A binder to this site on the protein component of ribonuclease P, from Gammaproteobacteria, has to deal with mixed chemistry. Aromatic and aliphatic side chains lie among arginines and polar groups, so burying the greasy surface risks cutting charges off from water. The binder here is a nanobody, and every structure and binding effect described is computed rather than measured.

Target sequence: MTNAVSALSLPKCARLLHSSEFNKVFQDTRLRVSKSAFLVLGNRNDLNRSRLGLIIGRKVASSAVKRNSIKRIIRESFRHISLESLDIIVLARPSSINFAKADLRGILDTLFIELKSKSRHL

Starting nanobody: QVKLEESGGGLVQAGGSLRLSCAASGRTSGIDMSGWFRQTPGKERELVAAIFIGEDVTHYADSVKGRFTISRDNAKSTVYLQMNSLKPEDTAVYYCAARGRSTFRYYWGPGTQVTVSS

Structure prediction before any mutation:
Amino acid sequence: MTNAVSALSLPKCARLLHSSEFNKVFQDTRLRVSKSAFLVLGNRNDLNRSRLGLIIGRKVASSAVKRNSIKRIIRESFRHISLESLDIIVLARPSSINFAKADLRGILDTLFIELKSKSRHL
Amino acid sequence: QVKLEESGGGLVQAGGSLRLSCAASGRTSGIDMSGWFRQTPGKERELVAAIFIGEDVTHYADSVKGRFTISRDNAKSTVYLQMNSLKPEDTAVYYCAARGRSTFRYYWGPGTQVTVSS
């Protein structure tokens, strides 16, 4: 069984960690998809891997537990899709707290599939 | 097209506050992001804060988190940057920016100088 939460965590090399990395995506965005609880921005990178950045503010969820729950769902969806050399940022809307976990996962899976499709036209 | 005009810059002592304003005019309905960038001589322009219009989402550079707050008055098509606990390192020209939803094209204001003295 490969379903341990720590085993589902993204390694640092698959994350956007610093403001400069987020800034690069913001300044040169080429992909935008949105649906219900989430907005996803992205662009091609020069790496052999994709990287994920998360923006979930206190306005979205005041509880750190709830913010971490939403982060975990996003990371799990990202791990299961095969994206090619993209730096992406997922921004959670305030409405995300009103969805059940399964619904959030379905939304993200749909968004990442659409993102993958659009990325082929870069 | 979109025209941006900043105001509220100036000289302030360290620890003080300033509020920058950016009034947008023209075809603003196609803008999905507004924000503030800053630039010091010899360095690249860096994002300070962004607000994603219609998404109710904001983002801040690590160096300003907890001190700066971006907000928007939808009725006035005006974006604000409240800058508290200012440090000499915040000294820069601050540029208002807006980005087209479908084009990803940035529109820039002329910039406003913020100088923080010790």

Residues are numbered sequentially along each chain, with no antibody numbering scheme. Substitutions are always in the binder, and each trial is compared with the running best.

Once Phe104Leu and Tyr106Thr are introduced in CDR3, the nanobody is predicted to become a tighter binder. Leu104 still lies against target Thr29, Arg30 and Arg32, though it gives up Leu31. Tyr106 leaned on target Gln27 and hydrogen-bonded to the backbone of Phe26, whereas Thr106 bonds to the backbone of Gln27. Binder Phe52 also reaches target Ile55, and binder Asp56 trades target Pro94 for a salt bridge with Lys59. Smaller side chains may let the loops settle better, but neither substitution can be credited alone. The pair makes the new running best.

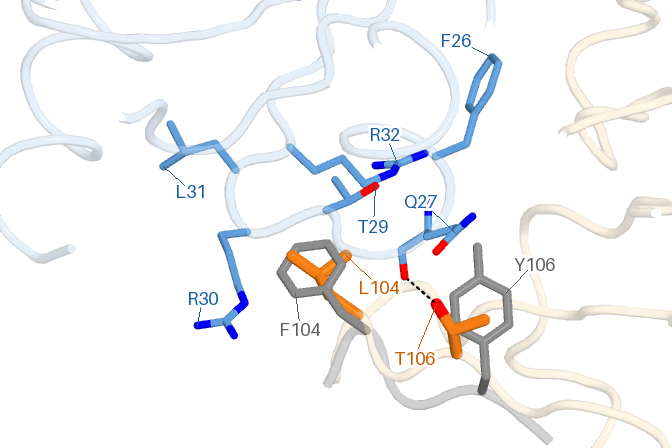
Phe104Leu and Tyr106Thr beside target Phe26, Gln27 and Thr29 to Arg32, with old side chains gray, new ones orange and target residues blue. Each close-up shows one of several predicted models, with close polar atoms joined by dashes; the text counts only contacts that most of the models share.

With Asp32Glu in CDR1, the binder is expected to bind the target more readily. Aspartate already forms a salt bridge with target Arg32, and glutamate keeps it while also resting against that arginine. The extra methylene probably adds surface contact without sacrificing the charge pair. Binder Phe52 picks up target Leu39 as well, and Glu32 is carried forward.

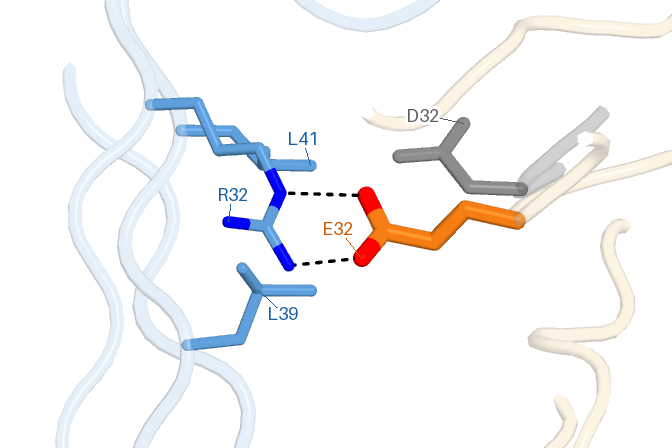
Asp32Glu with target Arg32, Leu39 and Leu41.

After Val57Ile in CDR2, the predicted affinity for the target is about the same. Valine touches target Leu91, and isoleucine extends to Arg93 too, but binder Phe52 loses target Ile55. The gain and loss may cancel. The running best keeps Val57.

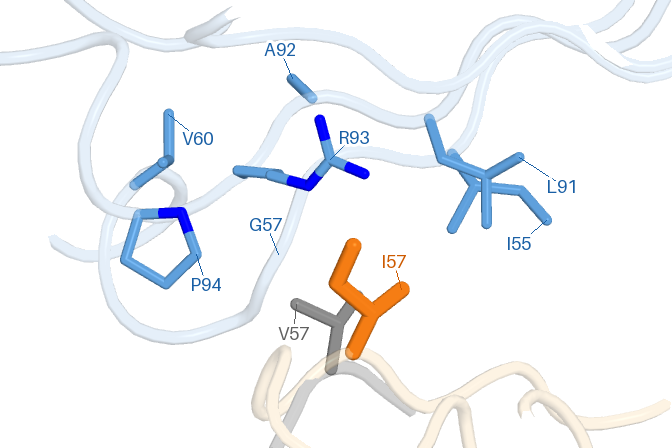
Val57Ile with target Ile55 and Leu91 to Pro94.

Once Phe52Tyr is introduced in CDR2, the nanobody is modelled as a much weaker binder. Phenylalanine spans a hydrophobic patch formed by target Phe26, Leu39, Leu41, Ile55 and Leu91. Tyrosine retains only Leu39 and Leu91 and hydrogen-bonds to target Arg93, which loses its salt bridge with binder Glu55. The hydroxyl's need for a polar partner seems to draw the ring off the patch. Phe52 stays.

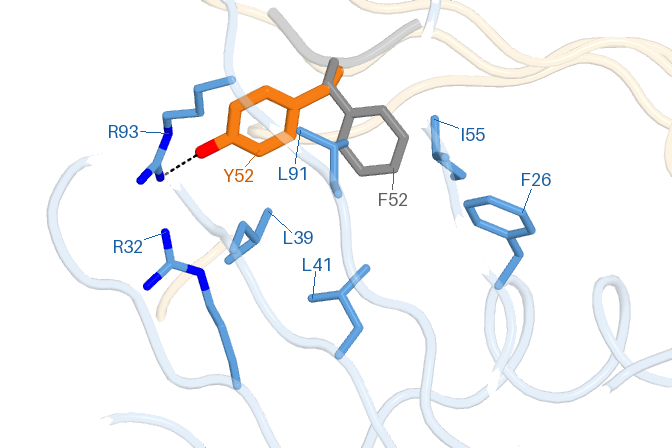
Phe52Tyr with target Phe26, Leu39, Leu41, Ile55, Leu91 and Arg93.

With Phe52Ile and Thr58Phe in CDR2, the binder is predicted to bind far less readily. Ile52 covers only Leu39 and Leu91 of the target's patch. Thr58 just grazed target Ile55, while Phe58 lies against Phe22, Ile55 and Ile89. However, binder framework residues Arg45 and Leu47 lose their backbone hydrogen bonds to the target helix carrying Asn23 and Gln27. This suggests a shift in how the binder sits, for which the new ring does not compensate. Neither substitution is kept.

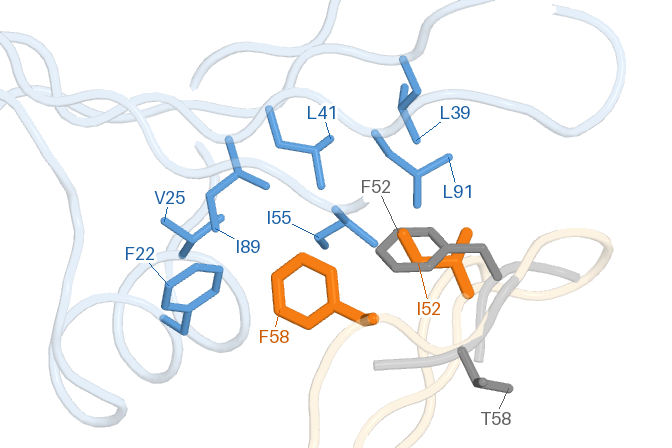
Phe52Ile and Thr58Phe with target Phe22, Leu39, Leu41, Ile55, Ile89 and Leu91.

After Phe52Met and Leu104Met, the computed affinity is far lower. Met52 holds target Leu39 and Leu91 but misses Phe26, Leu41 and Ile55. Met104 keeps only Arg30 of the target's Thr29 to Arg32 stretch, and binder His59 comes away from target Phe22 and Phe26. Flexible methionines apparently fit these surfaces less well, though the cost cannot be divided between them. The running best is unchanged.

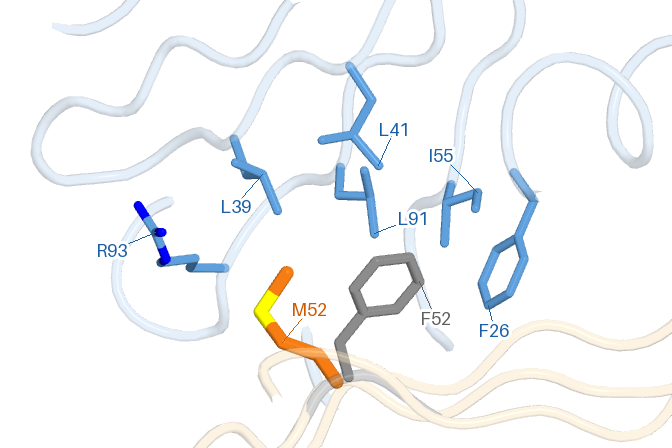
Phe52Met with target Phe26, Leu39, Leu41, Ile55, Leu91 and Arg93.

Once Ala50Ser and Phe52Asp are introduced in CDR2, the nanobody is predicted to be a far weaker binder. Ala50 only brushed target Phe26, while Phe52 covered the hydrophobic patch. The variant cannot be placed reliably on the target, so its contacts are unknown. Burying a carboxylate among hydrophobic side chains would be costly, a plausible but unproven cause. Both substitutions are dropped.

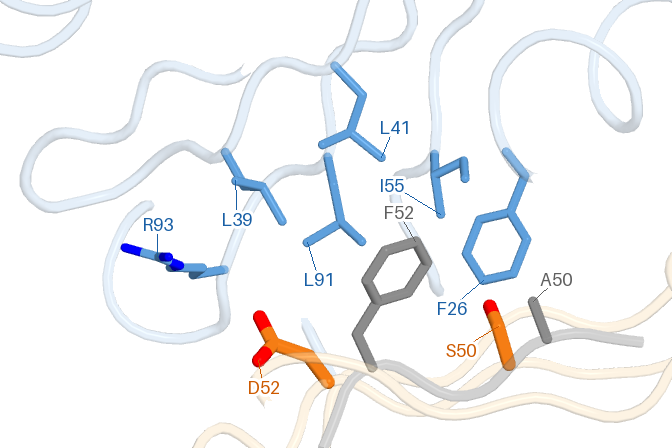
Ala50Ser and Phe52Asp with target Phe26, Leu39, Leu41, Ile55 and Leu91.

With Glu55Asp in CDR2 and Arg99Leu in CDR3, the binder is expected to bind more readily. Asp55 preserves the salt bridge to target Arg93 and adds contact with Pro94. Arg99 hydrogen-bonded to target Thr29 and the backbone of Phe26, whereas Leu99 rests on Thr29 and Leu41. Binder Glu32 gains target Leu39, while binder Asp56 loses its bridge to target Lys59. Leucine may extend the hydrophobic contact and remove a positive charge from near a basic surface, although neither substitution is tested alone. Both join the running best.

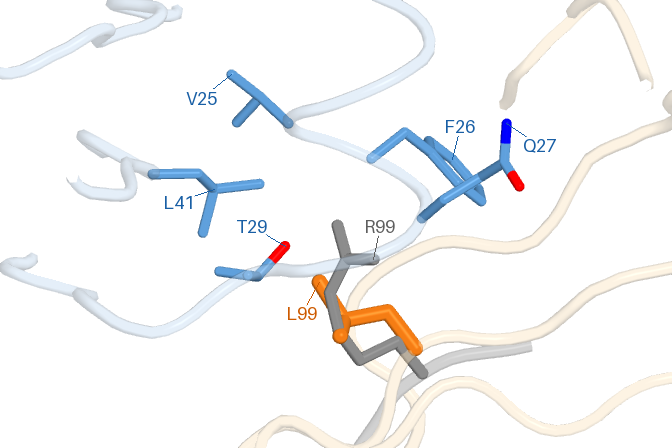
Arg99Leu with target Val25, Phe26, Gln27, Thr29 and Leu41.

After Leu104Ile, the predicted affinity is lower. Both isomers touch target Thr29, Arg30, Leu31 and Arg32, so the contacts do not explain the difference. Branching closer to the backbone might make for a poorer fit. Leu104 is retained.

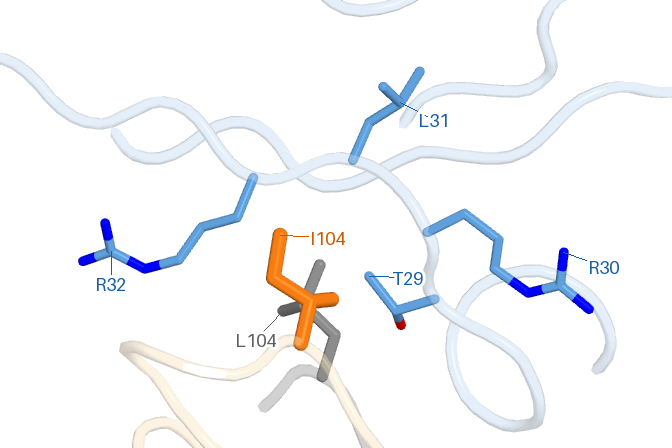
Leu104Ile with target Thr29, Arg30, Leu31 and Arg32.

Once Gly35Ala in CDR1 and Thr106Ser in CDR3 are introduced, the nanobody is modelled as neither an appreciably tighter nor a weaker binder. Position 35 has no lasting contact with the target in either form. Serine makes the same hydrogen bond to the backbone of target Gln27 as threonine, suggesting that the methyl group adds little. The running best keeps Gly35 and Thr106.

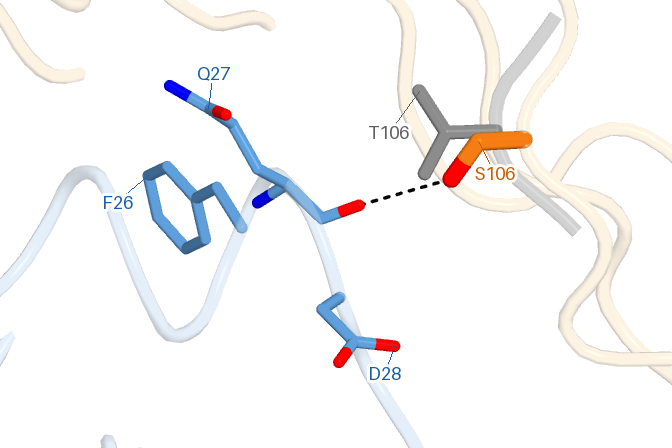
Thr106Ser with target Phe26, Gln27 and Asp28.

With Asp55Trp and Leu104Asp, the binder is predicted to bind much less readily. Trp55 spreads over target Ser34, Phe38, Leu39 and Arg93, but forfeits the Arg93 salt bridge, and binder Phe52 loses target Ile55. Asp104 makes no consistent contact where leucine lay along target Thr29 to Arg32. Despite the nearby arginines, that stretch seems to suit a nonpolar partner, though either substitution could account for the drop. Neither is carried forward.

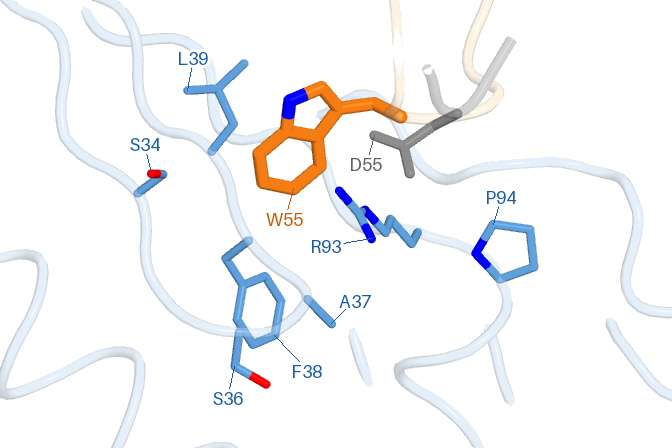
Asp55Trp with target Ser34, Phe38, Leu39, Arg93 and Pro94.

After Asp55Tyr and Leu99Ile, the modelled affinity is much lower. Tyr55 touches target Leu39, Leu91 and Arg93, replacing the Arg93 salt bridge with a hydrogen bond. Ile99 loses Leu41 and only skims Phe26 and Thr29 on the target. Binder Phe52 and Leu104 also let go of target Leu39 and Thr29, respectively. The lost charge pair and the looser packing may both contribute. Asp55 and Leu99 remain.

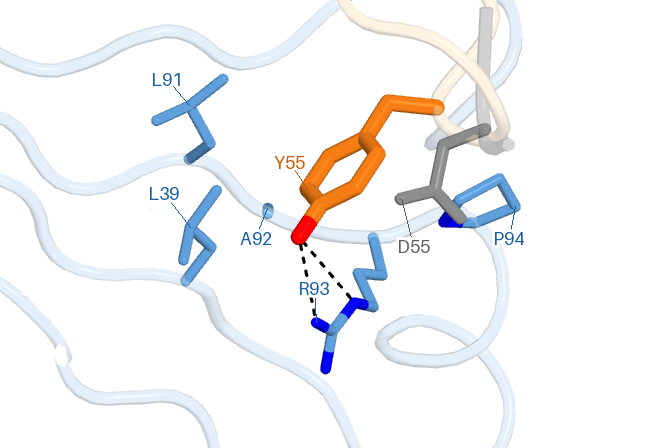
Asp55Tyr with target Leu39 and Leu91 to Pro94.

Once Met33Tyr is introduced in CDR1, the nanobody is predicted to become a tighter binder. Methionine simply rests against target Phe26, while tyrosine does so and also hydrogen-bonds to its backbone. The ring suits an aromatic neighbour, and the hydroxyl probably helps because it finds a partner without pulling the ring away. Binder Asp62 also gains a backbone hydrogen bond with target Ser19. Tyr33 enters the running best.

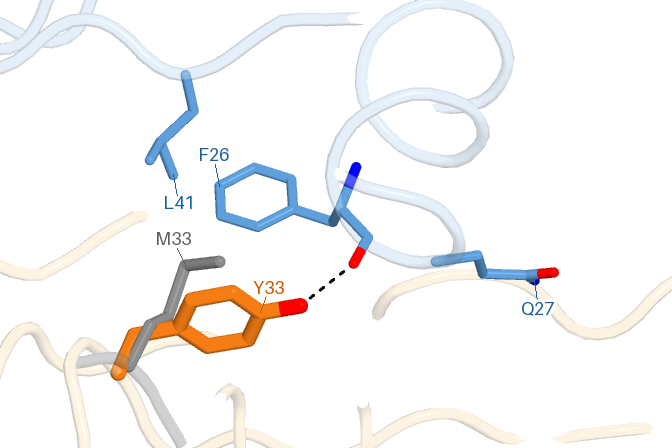
Met33Tyr with target Phe26, Gln27 and Leu41.

With Tyr33Glu, the binder is expected to bind far less readily. Glutamate forms a salt bridge with target Arg32 but abandons both the packing and the hydrogen bond at Phe26. Binder Glu32, Ala50 and Asp62 lose their contacts with target Leu39, Phe26 and Ser19, respectively. Another acid aimed at an already paired arginine appears a poor exchange for covering Phe26. Tyr33 stays.

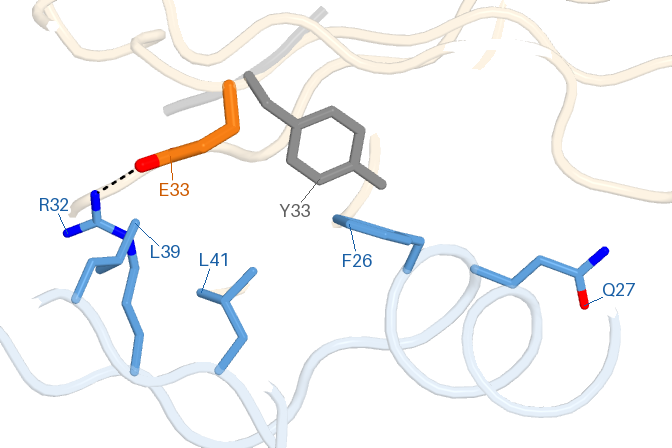
Tyr33Glu with target Phe26, Gln27, Arg32, Leu39 and Leu41.

After Glu32Arg and Val57Met, the predicted affinity is far lower. Glu32 paired with target Arg32 and touched Leu39, while Val57 sat against target Leu91 and Pro94. No dependable bound arrangement emerges for the variant. Turning a salt bridge into a meeting of positive charges is a likely cause, but the methionine may contribute. The running best is unchanged.

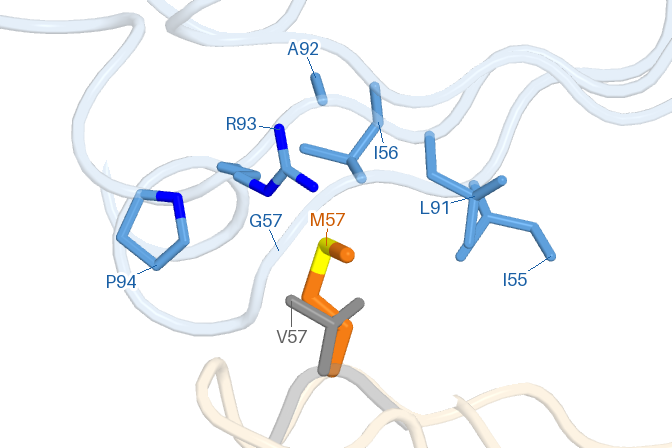
Val57Met with target Ile55 to Gly57 and Leu91 to Pro94.

Once Phe52Pro is introduced, the nanobody is modelled as a much weaker binder, and its position on the target becomes uncertain. Proline is presumably too compact to span the patch that phenylalanine covers, and it may also distort CDR2. It is not kept.

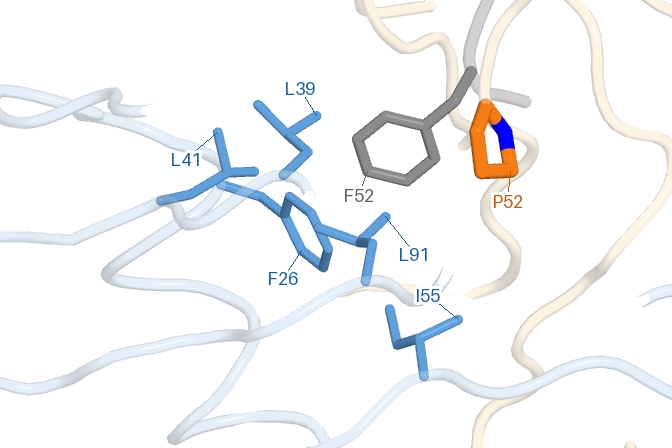
Phe52Pro with target Phe26, Leu39, Leu41, Ile55 and Leu91.

With Arg101Tyr in CDR3, the binder is predicted to bind less readily. Arg101 lies against target Arg32 despite their like charges, and tyrosine keeps that contact while removing the apparent repulsion. The contacts therefore offer no explanation for the loss. Arg101 is retained.

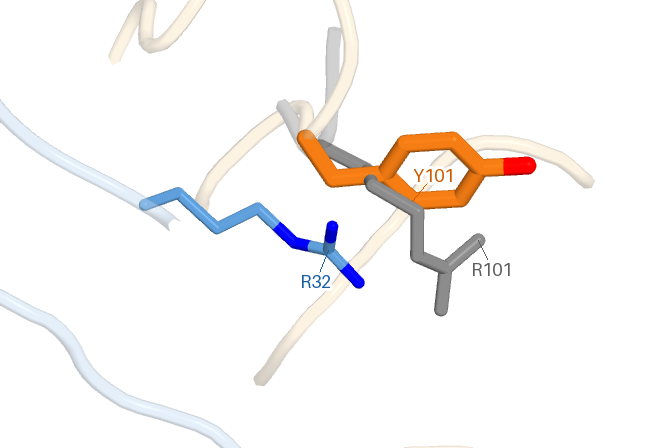
Arg101Tyr with target Arg32.

After Phe52Ser, the computed affinity is much lower, and the complex cannot be modelled with confidence. A small polar side chain would leave the target's hydrophobic patch largely uncovered, in line with the other replacements here, none of which is seen to match phenylalanine's coverage. Phe52 stays.

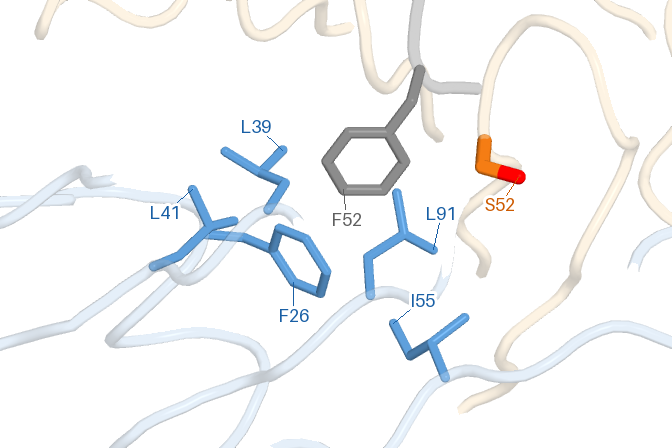
Phe52Ser with target Phe26, Leu39, Leu41, Ile55 and Leu91.

The best design overall carries Asp32Glu, Met33Tyr, Glu55Asp, Arg99Leu, Phe104Leu and Tyr106Thr. It is predicted to bind far better than the starting nanobody, and its interface is modelled with confidence.

Final nanobody: QVKLEESGGGLVQAGGSLRLSCAASGRTSGIEYSGWFRQTPGKERELVAAIFIGDDVTHYADSVKGRFTISRDNAKSTVYLQMNSLKPEDTAVYYCAALGRSTLRTYWGPGTQVTVSS

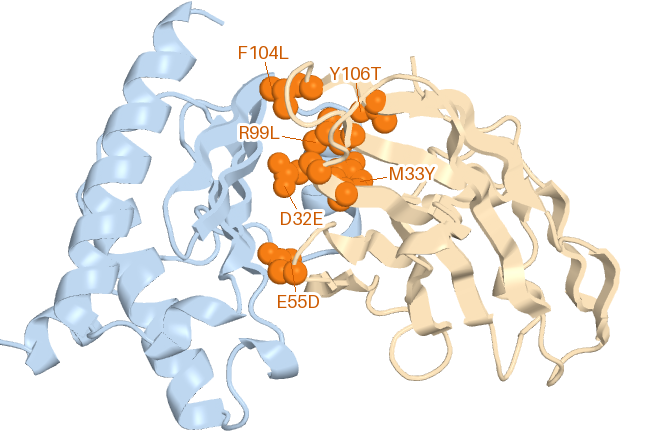
The whole final complex, with the target pale blue, the binder pale orange and side chains that differ from the start as orange spheres.

Against this target, the predictions favor a hydrophobic centre with acids at its edges. Binder Phe52 covers target Phe26, Leu39, Leu41, Ile55 and Leu91, and Tyr33 adds both packing and a backbone hydrogen bond at Phe26. Binder Glu32 and Asp55 pair with target Arg32 and Arg93, respectively. In CDR3, the favored designs have leucines at 99 and 104 along the target's Thr29 to Arg32 stretch and Leu41, and a small hydroxyl side chain at 106 for the backbone of Gln27. Binder Arg45 and Leu47 hold the target helix through backbone hydrogen bonds, while position 57 accepts valine or isoleucine.

The predictions argue against replacing Phe52, even with tyrosine, and against an acid at 33, isoleucine at 104 or swapping Arg101 for tyrosine to relieve its apparent repulsion. They also disfavor a positive charge at 32 and bulky aromatics at 55, although these appear only alongside other substitutions. A new polar contact is favored when it adds to the hydrophobic packing, and disfavored when it displaces it.